Interviewer: The target is a helix-turn-helix domain-containing protein from Bacteroidota.

Target sequence: MASAKFQIERKCEICGKSFIAKTLTSKYCSKNCSQAAYKQRKKEELLDALKREKAARVPKNQPYLSIADATALFDIGRDSLYRLIRNKQIRYYNLGLRMIRICKADLQERFNLRPYDERRKEKQSEVKTYRLEPEDCYTIGEIAKKFGIHDSTVYLHIRKYSIPTRQIGNYVYAPKSEIDNLYKH

Starting minibinder: SKRLIRIIRKMAKYNKKLARVAKRVIRELKKVSSRRDQIRIISRLMKEMPDELDELFNQVIIERENQ

A model of the two together, with the target as the first chain:
């Protein structure tokens, strides 16, 4: 026989339980988890569409932005903007009466950000071929130890930046190249 | 807010496009004396005519930068 017929053990992306997958692309242990994933994807799609709509309504030819417009256009939090202001890392103007206006050019330069849709498009269009062999990867524990970051934070970053992983036995592996790029010293 | 009103009035004199919006903002702000009420007025006006006020306040910043 050219290949043995194996049932593939996978980890459910919703509940985290191990299950026997019928196909290499199976992601969920049950119909309940599959339906939950579907509902979550629809919710995320709706939220993403609302963010794009808000960003599209920001006047394109305005050099100075309100806090609300800046958060919509660059998809950054209000707390992050106030931190930049407090640390004098971007130009801003206080017009009185709680009117703060932020220099759009400084936001573009500092974050090297593009409009929300273009930023997502650029990440999606960049296709990288990864060798997910153990010698080319870190385990999650190795990442946490090497970079001084809690395991839960490492998982959040892998999810946030869509870093591919491979699970072998009890260990989750991520490509060294992507991890090193993420946590530069 | 006397500084803000002064700058807006100056721009309205030389910028015909913004004159009507500037007059409206000045008129509304002068209806009340407290800073809290003036903040409420600005919030209301930003909802009624957001594009016009954004243009006005961008010009206020440009005027301040030229001083």
């Amino acid at each position: 026989m050219a290949s043995a017929k194996f049932q593939i053990e996978r980890k459910c992306e919703i509940c985290g339980k191990s299950f026997i997958a019928k196909t290499l692309t199976s992601k969920y242990c049950s119909k309940n988890c599959s339906q939950a994933a579907y509902k979550q994807r629809k919710k995320e799609e709706l939220l993403d569409a609302l963010k794009r709509e808000k960003a599209a309504r920001v006047p394109k030819n305005q050099p100075y932005l309100s806090i609300a417009d800046a958060t919509a256009l660059f998809d950054i939090g209000r707390d992050s903007l106030y931190r930049l202001i407090r640390n004098k890392q971007i130009r801003y103007y206080n017009l009185g009466l709680r009117m703060i206006r932020i220099c759009k050019a400084d936001l573009q330069e500092r974050f090297n950000l593009r409009p929300y849709d273009e930023r997502r498009k650029e990440k999606q269009s960049e296709v990288k071929t990864y060798r997910l062999e153990p010698e080319d990867c870190y385990t999650i524990g190795e990442i946490a130890k090497k970079f001084g970051i809690h395991d839960s934070t490492v998982y959040l970053h892998i999810r946030k930046y869509s870093i591919p992983t491979r699970q072998i036995g009890n260990y989750v592996y991520a490509p060294k190249s992507e991890i090193d790029n993420l946590y530069k010293h | 807010s006397k500084r803000l009103i002064r700058i807006i009035r100056k721009m309205a004199k030389y910028n015909k496009k913004l004159a009507r919006v500037a007059k409206r903002v000045i008129r509304e702000l002068k209806k009340v004396s407290s800073r809290r009420d003036q903040i409420r007025i600005i919030s209301r006006l930003m909802k009624e005519m957001p594009d016009e006020l954004d243009e006005l306040f961008n010009q206020v910043i440009i005027e301040r930068e030229n001083q």

Designer: Every structure and every change in binding described here is computed, not measured.

Interviewer: The first trial puts Ile61→Val/Arg64→Met/Glu65→Ala into the binder's helix 4. What do the old residues touch?

Designer: Ile61 packs on the target's Tyr64, Tyr93, Leu95 and Arg101. Arg64 grazes target Asn94 and Leu95, and Glu65 hydrogen-bonds to both tyrosines. The result is a predicted gain, and this becomes the parent sequence. Val61 keeps the same partners, Met64 packs on target Tyr93 and Leu95, and Ala65 rests on Tyr93. Nonpolar side chains may suit this patch well enough to offset the lost hydrogen bonds and binder Asp54's lost salt bridge, though no single mutation can take the credit.

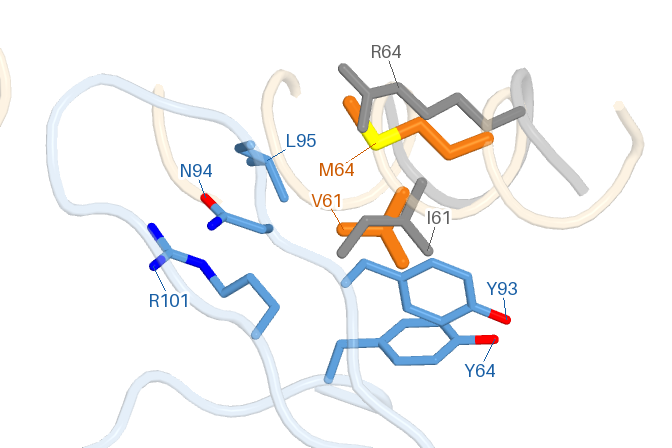
Ile61→Val and Arg64→Met near target Tyr64, Tyr93 and Leu95, with old side chains gray, new ones orange and target residues blue. In every panel, a dashed line is a polar contact in that particular model; a bond that most other predictions lack is treated as absent in the text.

Interviewer: What about Gln38→Tyr/Asp54→Ser/Phe57→Ser?

Designer: Gln38, in helix 3, lies against target Leu97. Asp54 brushes target Pro59 and Gln62, while Phe57 covers target Leu95 and Met99. The predicted loss is large, with no reliable placement of the binder. Trading an aromatic ring for a small polar group probably leaves that hydrophobic surface uncovered.

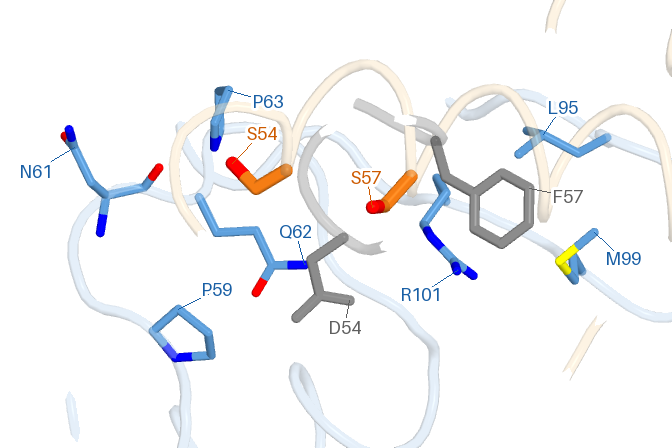
Phe57→Ser and Asp54→Ser, overlaid on the parent pose near target Gln62, Leu95 and Met99.

Interviewer: And Arg35→Phe/Phe57→Tyr/Val61→Phe?

Designer: Arg35 sits near the like charge of target Arg98, Phe57 is on target Leu95 and Met99, and Val61 nestles among target Tyr64, Tyr93, Leu95 and Arg101. These bring a large predicted loss, and the binding mode becomes uncertain. Any relief of repulsion may be outweighed by crowding at 61 or the added hydroxyl at 57.

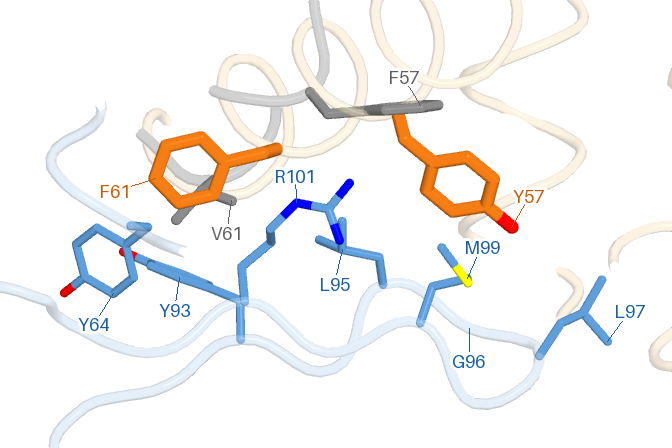
Val61→Phe and Phe57→Tyr beside target Tyr64, Tyr93, Leu95 and Met99.

Interviewer: How does Ile7→Leu/Asn58→Gln fare?

Designer: Ile7, in helix 1, has no steady contact with the target, and Asn58 packs on target Pro63. This pair gives a predicted gain and is carried forward. Gln58 lies against target Gln62 and Tyr64 and hydrogen-bonds to the Tyr64 backbone. An extra methylene plausibly lets the amide reach that loop. Leu7 remains off the interface, although an indirect contribution is possible.

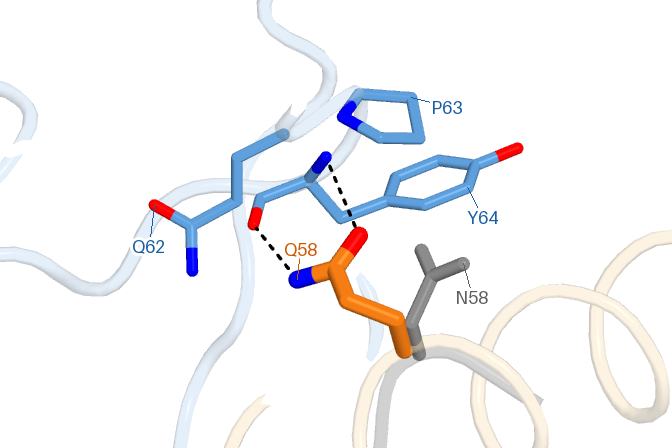
Asn58→Gln next to target Gln62, Pro63 and Tyr64.

Interviewer: What happens with Ile39→Leu/Gln58→Arg?

Designer: Ile39, in helix 3, packs on target Leu97 and Arg98, and Gln58 makes that backbone hydrogen bond. There is a large predicted loss. Leu39 keeps the same partners, but Arg58 only skims target Asn61 and Gln62. Losing glutamine's packing and hydrogen bond seems the likelier cause, and new contacts from binder Ile42 and Ala65 do not compensate.

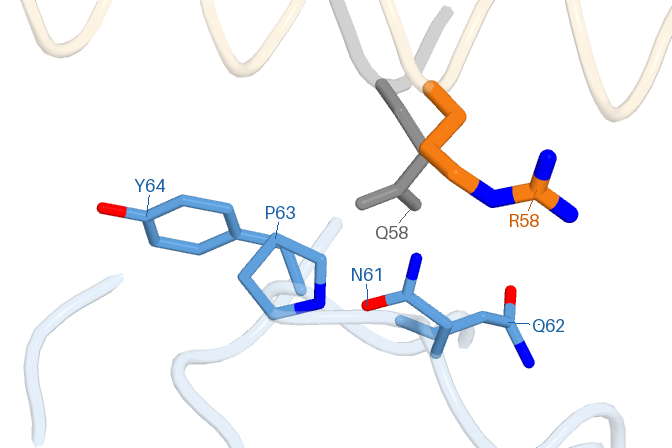
Gln58→Arg alongside target Asn61, Gln62 and Tyr64.

Interviewer: Next is Gln38→Leu/Ile39→Asp.

Designer: Both old residues touch target Leu97, and Ile39 also meets Arg98. The outcome is a predicted loss. Leu38 reaches target Leu97 and Met99, and binder Arg35 gains hydrogen bonds to the target backbone, but Asp39 finds no steady partner. Binder Leu4 and Val60 lose their packing too. A short, charged side chain is probably a poor substitute for isoleucine against a leucine.

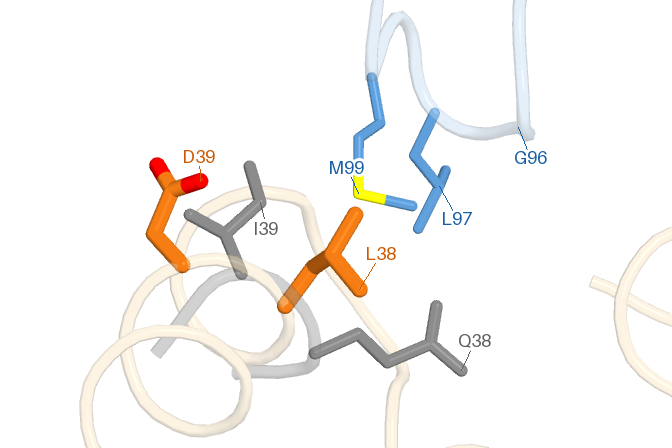
Gln38→Leu and Ile39→Asp near target Leu97 and Met99, with the old binder overlaid on the new pose.

Interviewer: What does Asp54→Asn/Ile62→Lys do?

Designer: In helix 4, Asp54 just reaches target Gln62, and Ile62 packs on target Tyr64. A predicted gain makes this the new parent sequence. Asn54 still only brushes Gln62, and Lys62 lightly touches target Pro63 and Tyr64, so the contacts don't explain it. Removing a charge near target Asp69 might help, as might a polar residue at the interface edge.

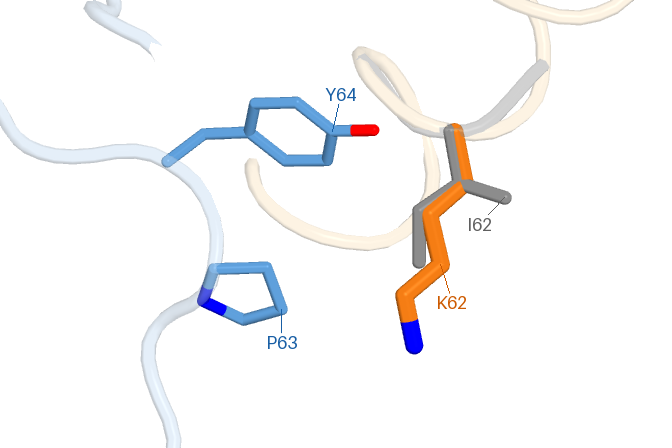
Ile62→Lys beside target Pro63 and Tyr64.

Interviewer: Then comes Leu4→Gln/Val60→Ser/Val61→Pro.

Designer: Leu4 reaches from helix 1 to target Leu97, Val60 rests on target Leu95, and Val61 sits by the target tyrosines. The predicted loss is large, and no dependable complex emerges. Polar groups replace hydrophobic ones at 4 and 60, and proline, lacking a backbone NH, likely disrupts helix 4.

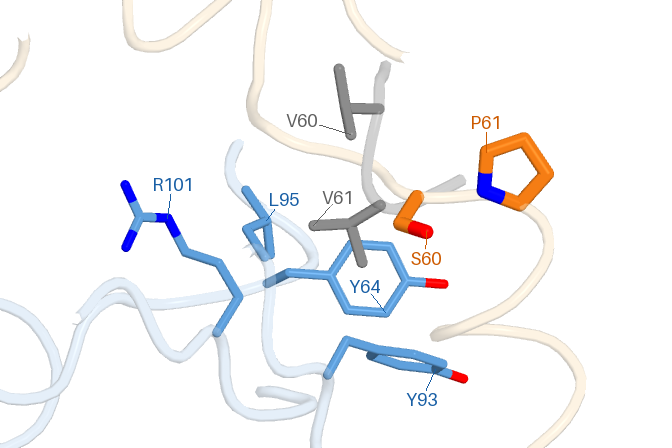
Val61→Pro and Val60→Ser, overlaid on the parent pose near target Tyr64, Tyr93 and Leu95.

Interviewer: How about Gln58→Ala/Val61→Ile?

Designer: Gln58 holds the target's Tyr64 backbone, and Val61 packs on that same tyrosine and on Tyr93, Leu95 and Arg101. Changing them produces a large predicted loss and leaves the pose unresolved. Alanine cannot make the side-chain hydrogen bond. Isoleucine fits at 61 in the starting design, so I suspect position 58 more, though the pair cannot be separated.

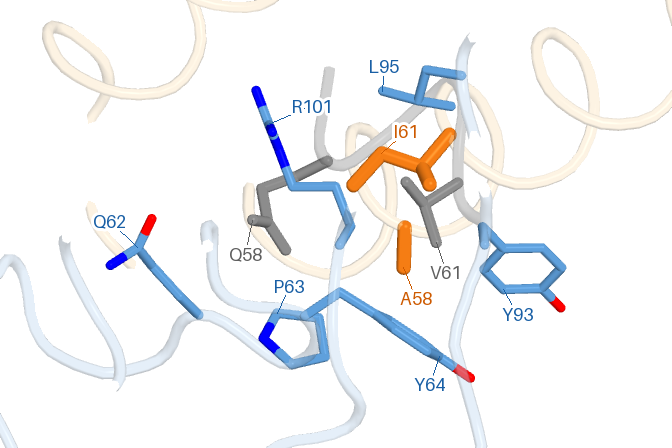
Val61→Ile and Gln58→Ala near target Gln62, Tyr64 and Tyr93.

Interviewer: And Met49→Asn/Val61→Leu/Met64→Gln?

Designer: Met49 is in a binder loop without lasting target contact, while Val61 and Met64 share target Tyr93 and Leu95. This trial shows a large predicted loss, with no trustworthy docking. Glutamine is about as long as methionine but polar, which may suit that patch poorly, and leucine changes the shape at 61.

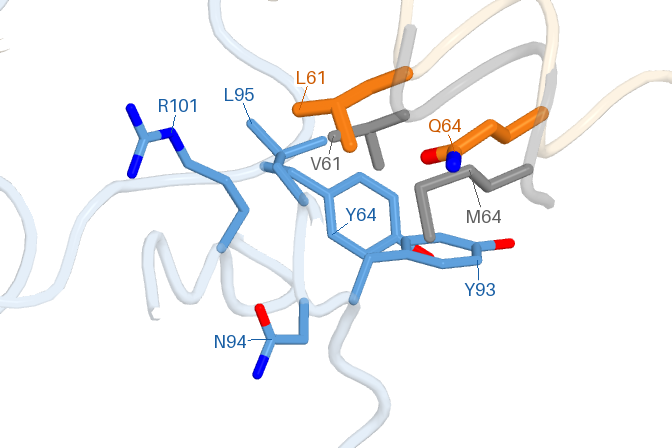
Val61→Leu and Met64→Gln by target Tyr64, Tyr93 and Leu95.

Interviewer: Where does Leu4→Val/Leu29→Asp/Phe57→Tyr lead?

Designer: Leu4 packs on target Leu97, which Leu29 in helix 2 grazes, and Phe57 lies over target Leu95 and Met99. It leads to a large predicted loss, and the binder has no clear position. Aspartate at 29 could destabilize the binder's helical bundle, valine has less reach, and tyrosine again brings a hydroxyl to a nonpolar surface.

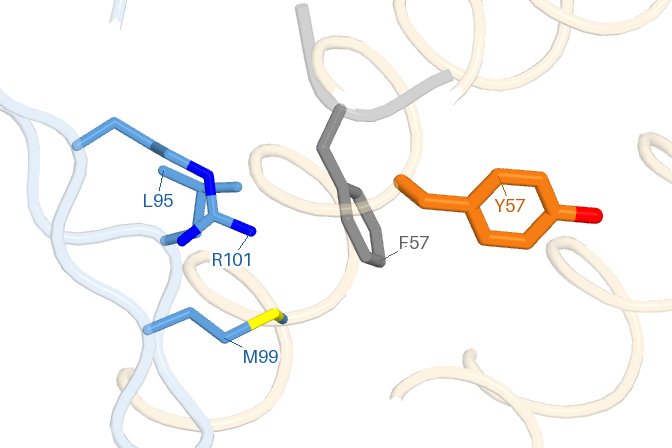
Phe57→Tyr, overlaid on the parent pose near target Leu95, Met99 and Arg101.

Interviewer: What of Gln38→Ile/Ala65→Trp?

Designer: Gln38 contacts target Leu97, and Ala65 sits against target Tyr93. A large predicted loss follows, without a credible bound structure. Tryptophan may be too bulky where helix 4 approaches the target strand, though the β-branched isoleucine could also disturb helix 3.

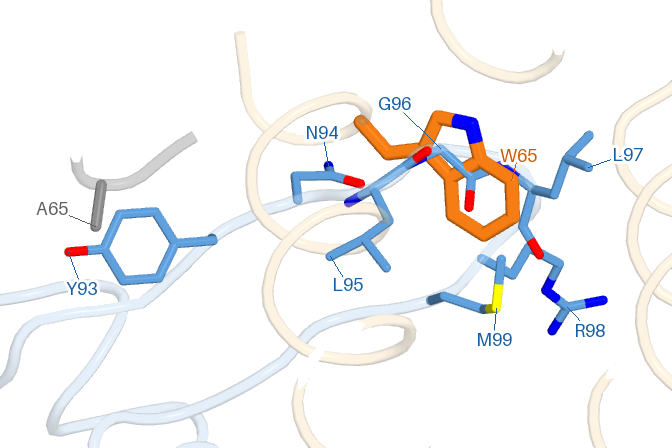
Ala65→Trp, overlaid on the parent pose near target Tyr93, Asn94 and Leu95.

Interviewer: Now take Phe57→Tyr/Val61→Ala.

Designer: Both old residues touch target Leu95, with Phe57 also on Met99 and Val61 on Tyr64, Tyr93 and Arg101. Together the mutations cause a large predicted loss. Tyr57 keeps its partners, but Ala61 no longer reaches Tyr93 or Leu95. Alanine probably leaves a gap that new contacts from binder Leu29 and Ala65 cannot offset. The hydroxyl may carry its own cost.

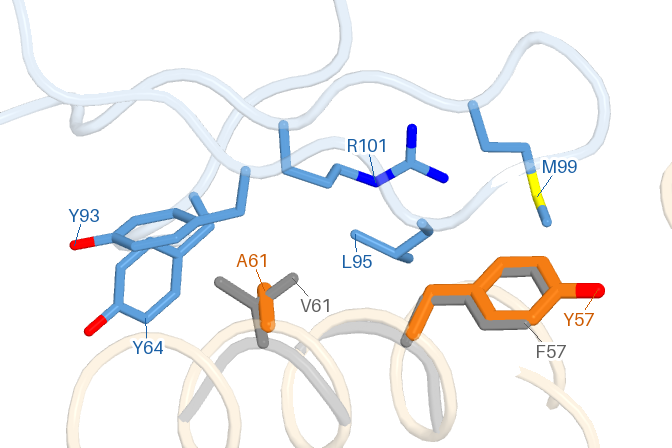
Val61→Ala and Phe57→Tyr among target Tyr64, Tyr93, Leu95 and Met99.

Interviewer: What is the result of Ile39→Met/Asn54→Ser?

Designer: Ile39 leans on target Leu97 and Arg98, and Asn54 is at the fringe, by target Gln62. Here the predicted loss is large. Met39 trades Arg98 for target Leu95, and Ser54 skims target Tyr64. Binder Ile42 comes off target Met99, and Val60 off Leu95. The longer, flexible methionine may be rearranging the packing around it.

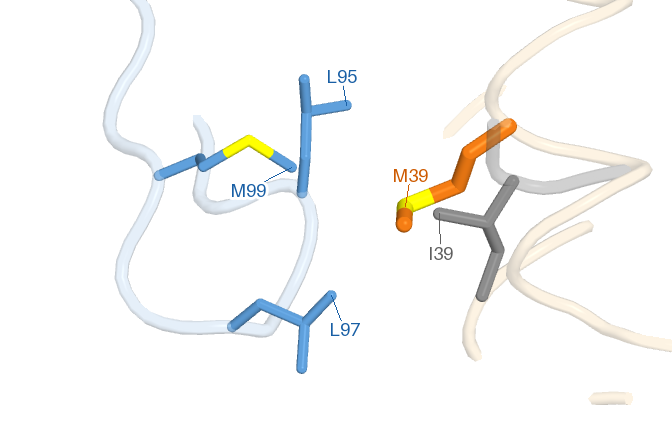
Ile39→Met near target Leu95, Leu97 and Met99, with the old binder overlaid on the new pose.

Interviewer: And with Phe57→Tyr/Ala65→Asp?

Designer: Phe57 covers target Leu95 and Met99, and Ala65 meets target Tyr93. The pair gives a large predicted loss and an uncertain pose. Aspartate may fit badly against the ring, although the starting glutamate hydrogen-bonds there, so charge alone is a weak explanation. Tyr57 keeps appearing in predicted losses, but always alongside other mutations.

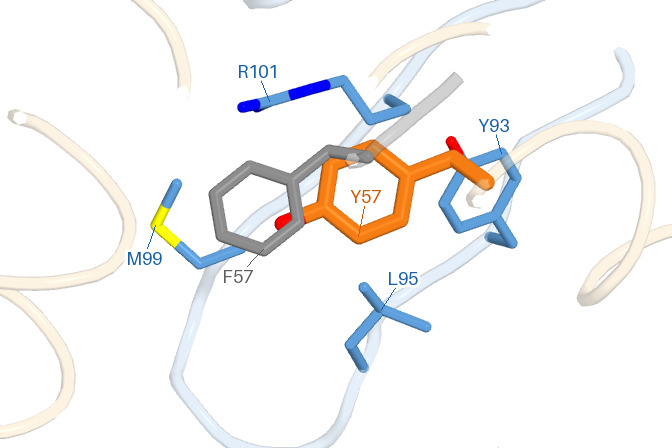
Phe57→Tyr beside target Leu95, Met99 and Arg101.

Interviewer: What comes of Ile42→Val/Gln58→His/Val61→Ile?

Designer: Ile42, in helix 3, packs on target Met99, while Gln58 and Val61 both contact target Tyr64. The binder suffers a large predicted loss and cannot be placed with confidence. Valine may fall short of Met99, and a rigid histidine ring may miss the backbone hydrogen bond that glutamine makes.

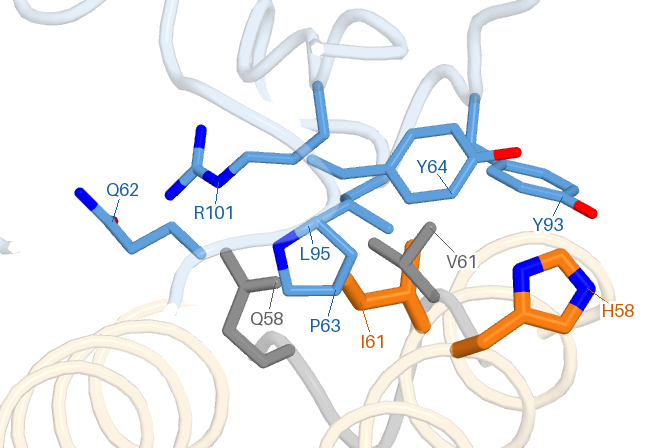
Val61→Ile and Gln58→His near target Gln62, Tyr64 and Tyr93.

Interviewer: How does Phe57→Pro/Val61→Arg/Ala65→Gly turn out?

Designer: The old residues line one face of helix 4, running from target Met99 and Leu95 to Tyr93. The predicted loss is large, and the binder adopts a different pose. Pro57 has no steady contact, Gly65 grazes target Asn94, and Arg61 packs on target Tyr93 and Arg91, close to the latter's positive charge. Proline and glycine likely weaken the helix just as its hydrophobic face is removed.

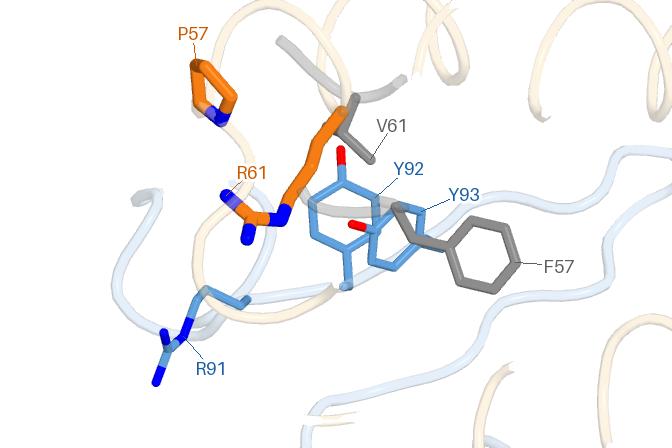
Val61→Arg and Phe57→Pro near target Arg91, Tyr92 and Tyr93, with the old binder overlaid on the new pose.

Interviewer: And Leu4→Ile/Arg35→Lys/Val61→Leu?

Designer: Leu4 packs on target Leu97, Arg35 brushes target Leu97 and Arg98, and Val61 occupies its site by the tyrosines. These conservative swaps yield a large predicted loss. Ile4 shifts to target Leu95, Lys35 still grazes Leu97, and Leu61 keeps valine's partners, while binder Val60 loses Leu95. Shape may matter here, but such modest contact changes don't account for the size of the loss.

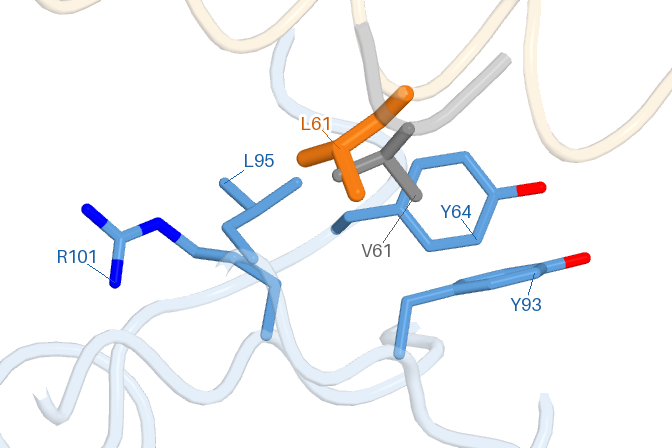
Val61→Leu among target Tyr64, Tyr93, Leu95 and Arg101.

Interviewer: Which design is best overall?

Designer: It is the parent sequence carrying Ile7→Leu/Asp54→Asn/Asn58→Gln/Ile61→Val/Ile62→Lys/Arg64→Met/Glu65→Ala. It shows a large predicted gain over the start, with a confidently modelled interface.

Its sequence: SKRLIRLIRKMAKYNKKLARVAKRVIRELKKVSSRRDQIRIISRLMKEMPDELNELFQQVVKEMANQ

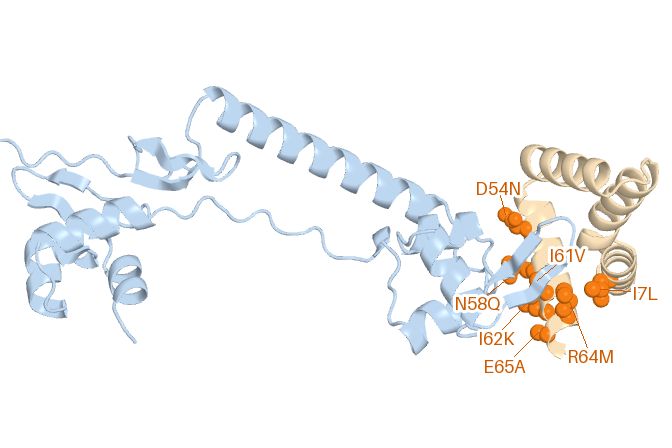
The whole final complex, with the target pale blue, the binder pale orange and side chains that differ from the start as orange spheres.

Interviewer: So what does this target want from a binder?

Designer: The predictions favor a closely fitted, mostly nonpolar face, bearing in mind that every trial changes several residues together. On helix 4, that means phenylalanine at 57 over target Leu95 and Met99, valine at 60 on Leu95, and a compact valine at 61 among target Tyr64, Tyr93, Leu95 and Arg101. Methionine at 64 and a small alanine at 65 cover target Tyr93. Glutamine at 58 adds an amide that reaches the target's Tyr64 backbone.

Binder Leu4, Gln38 and Ile39 gather around target Leu97, and binder Ile42 meets target Met99. At the edge, positions 54 and 62 accept polar residues.

The predictions argue against proline in helix 4, polar replacements for the hydrophobic contacts, bulky rings at 61 or 65, and giving up Gln58. Even similar side chains at 39, 57 and 61 call for caution, since they can keep the same partners in a design with much weaker predicted binding.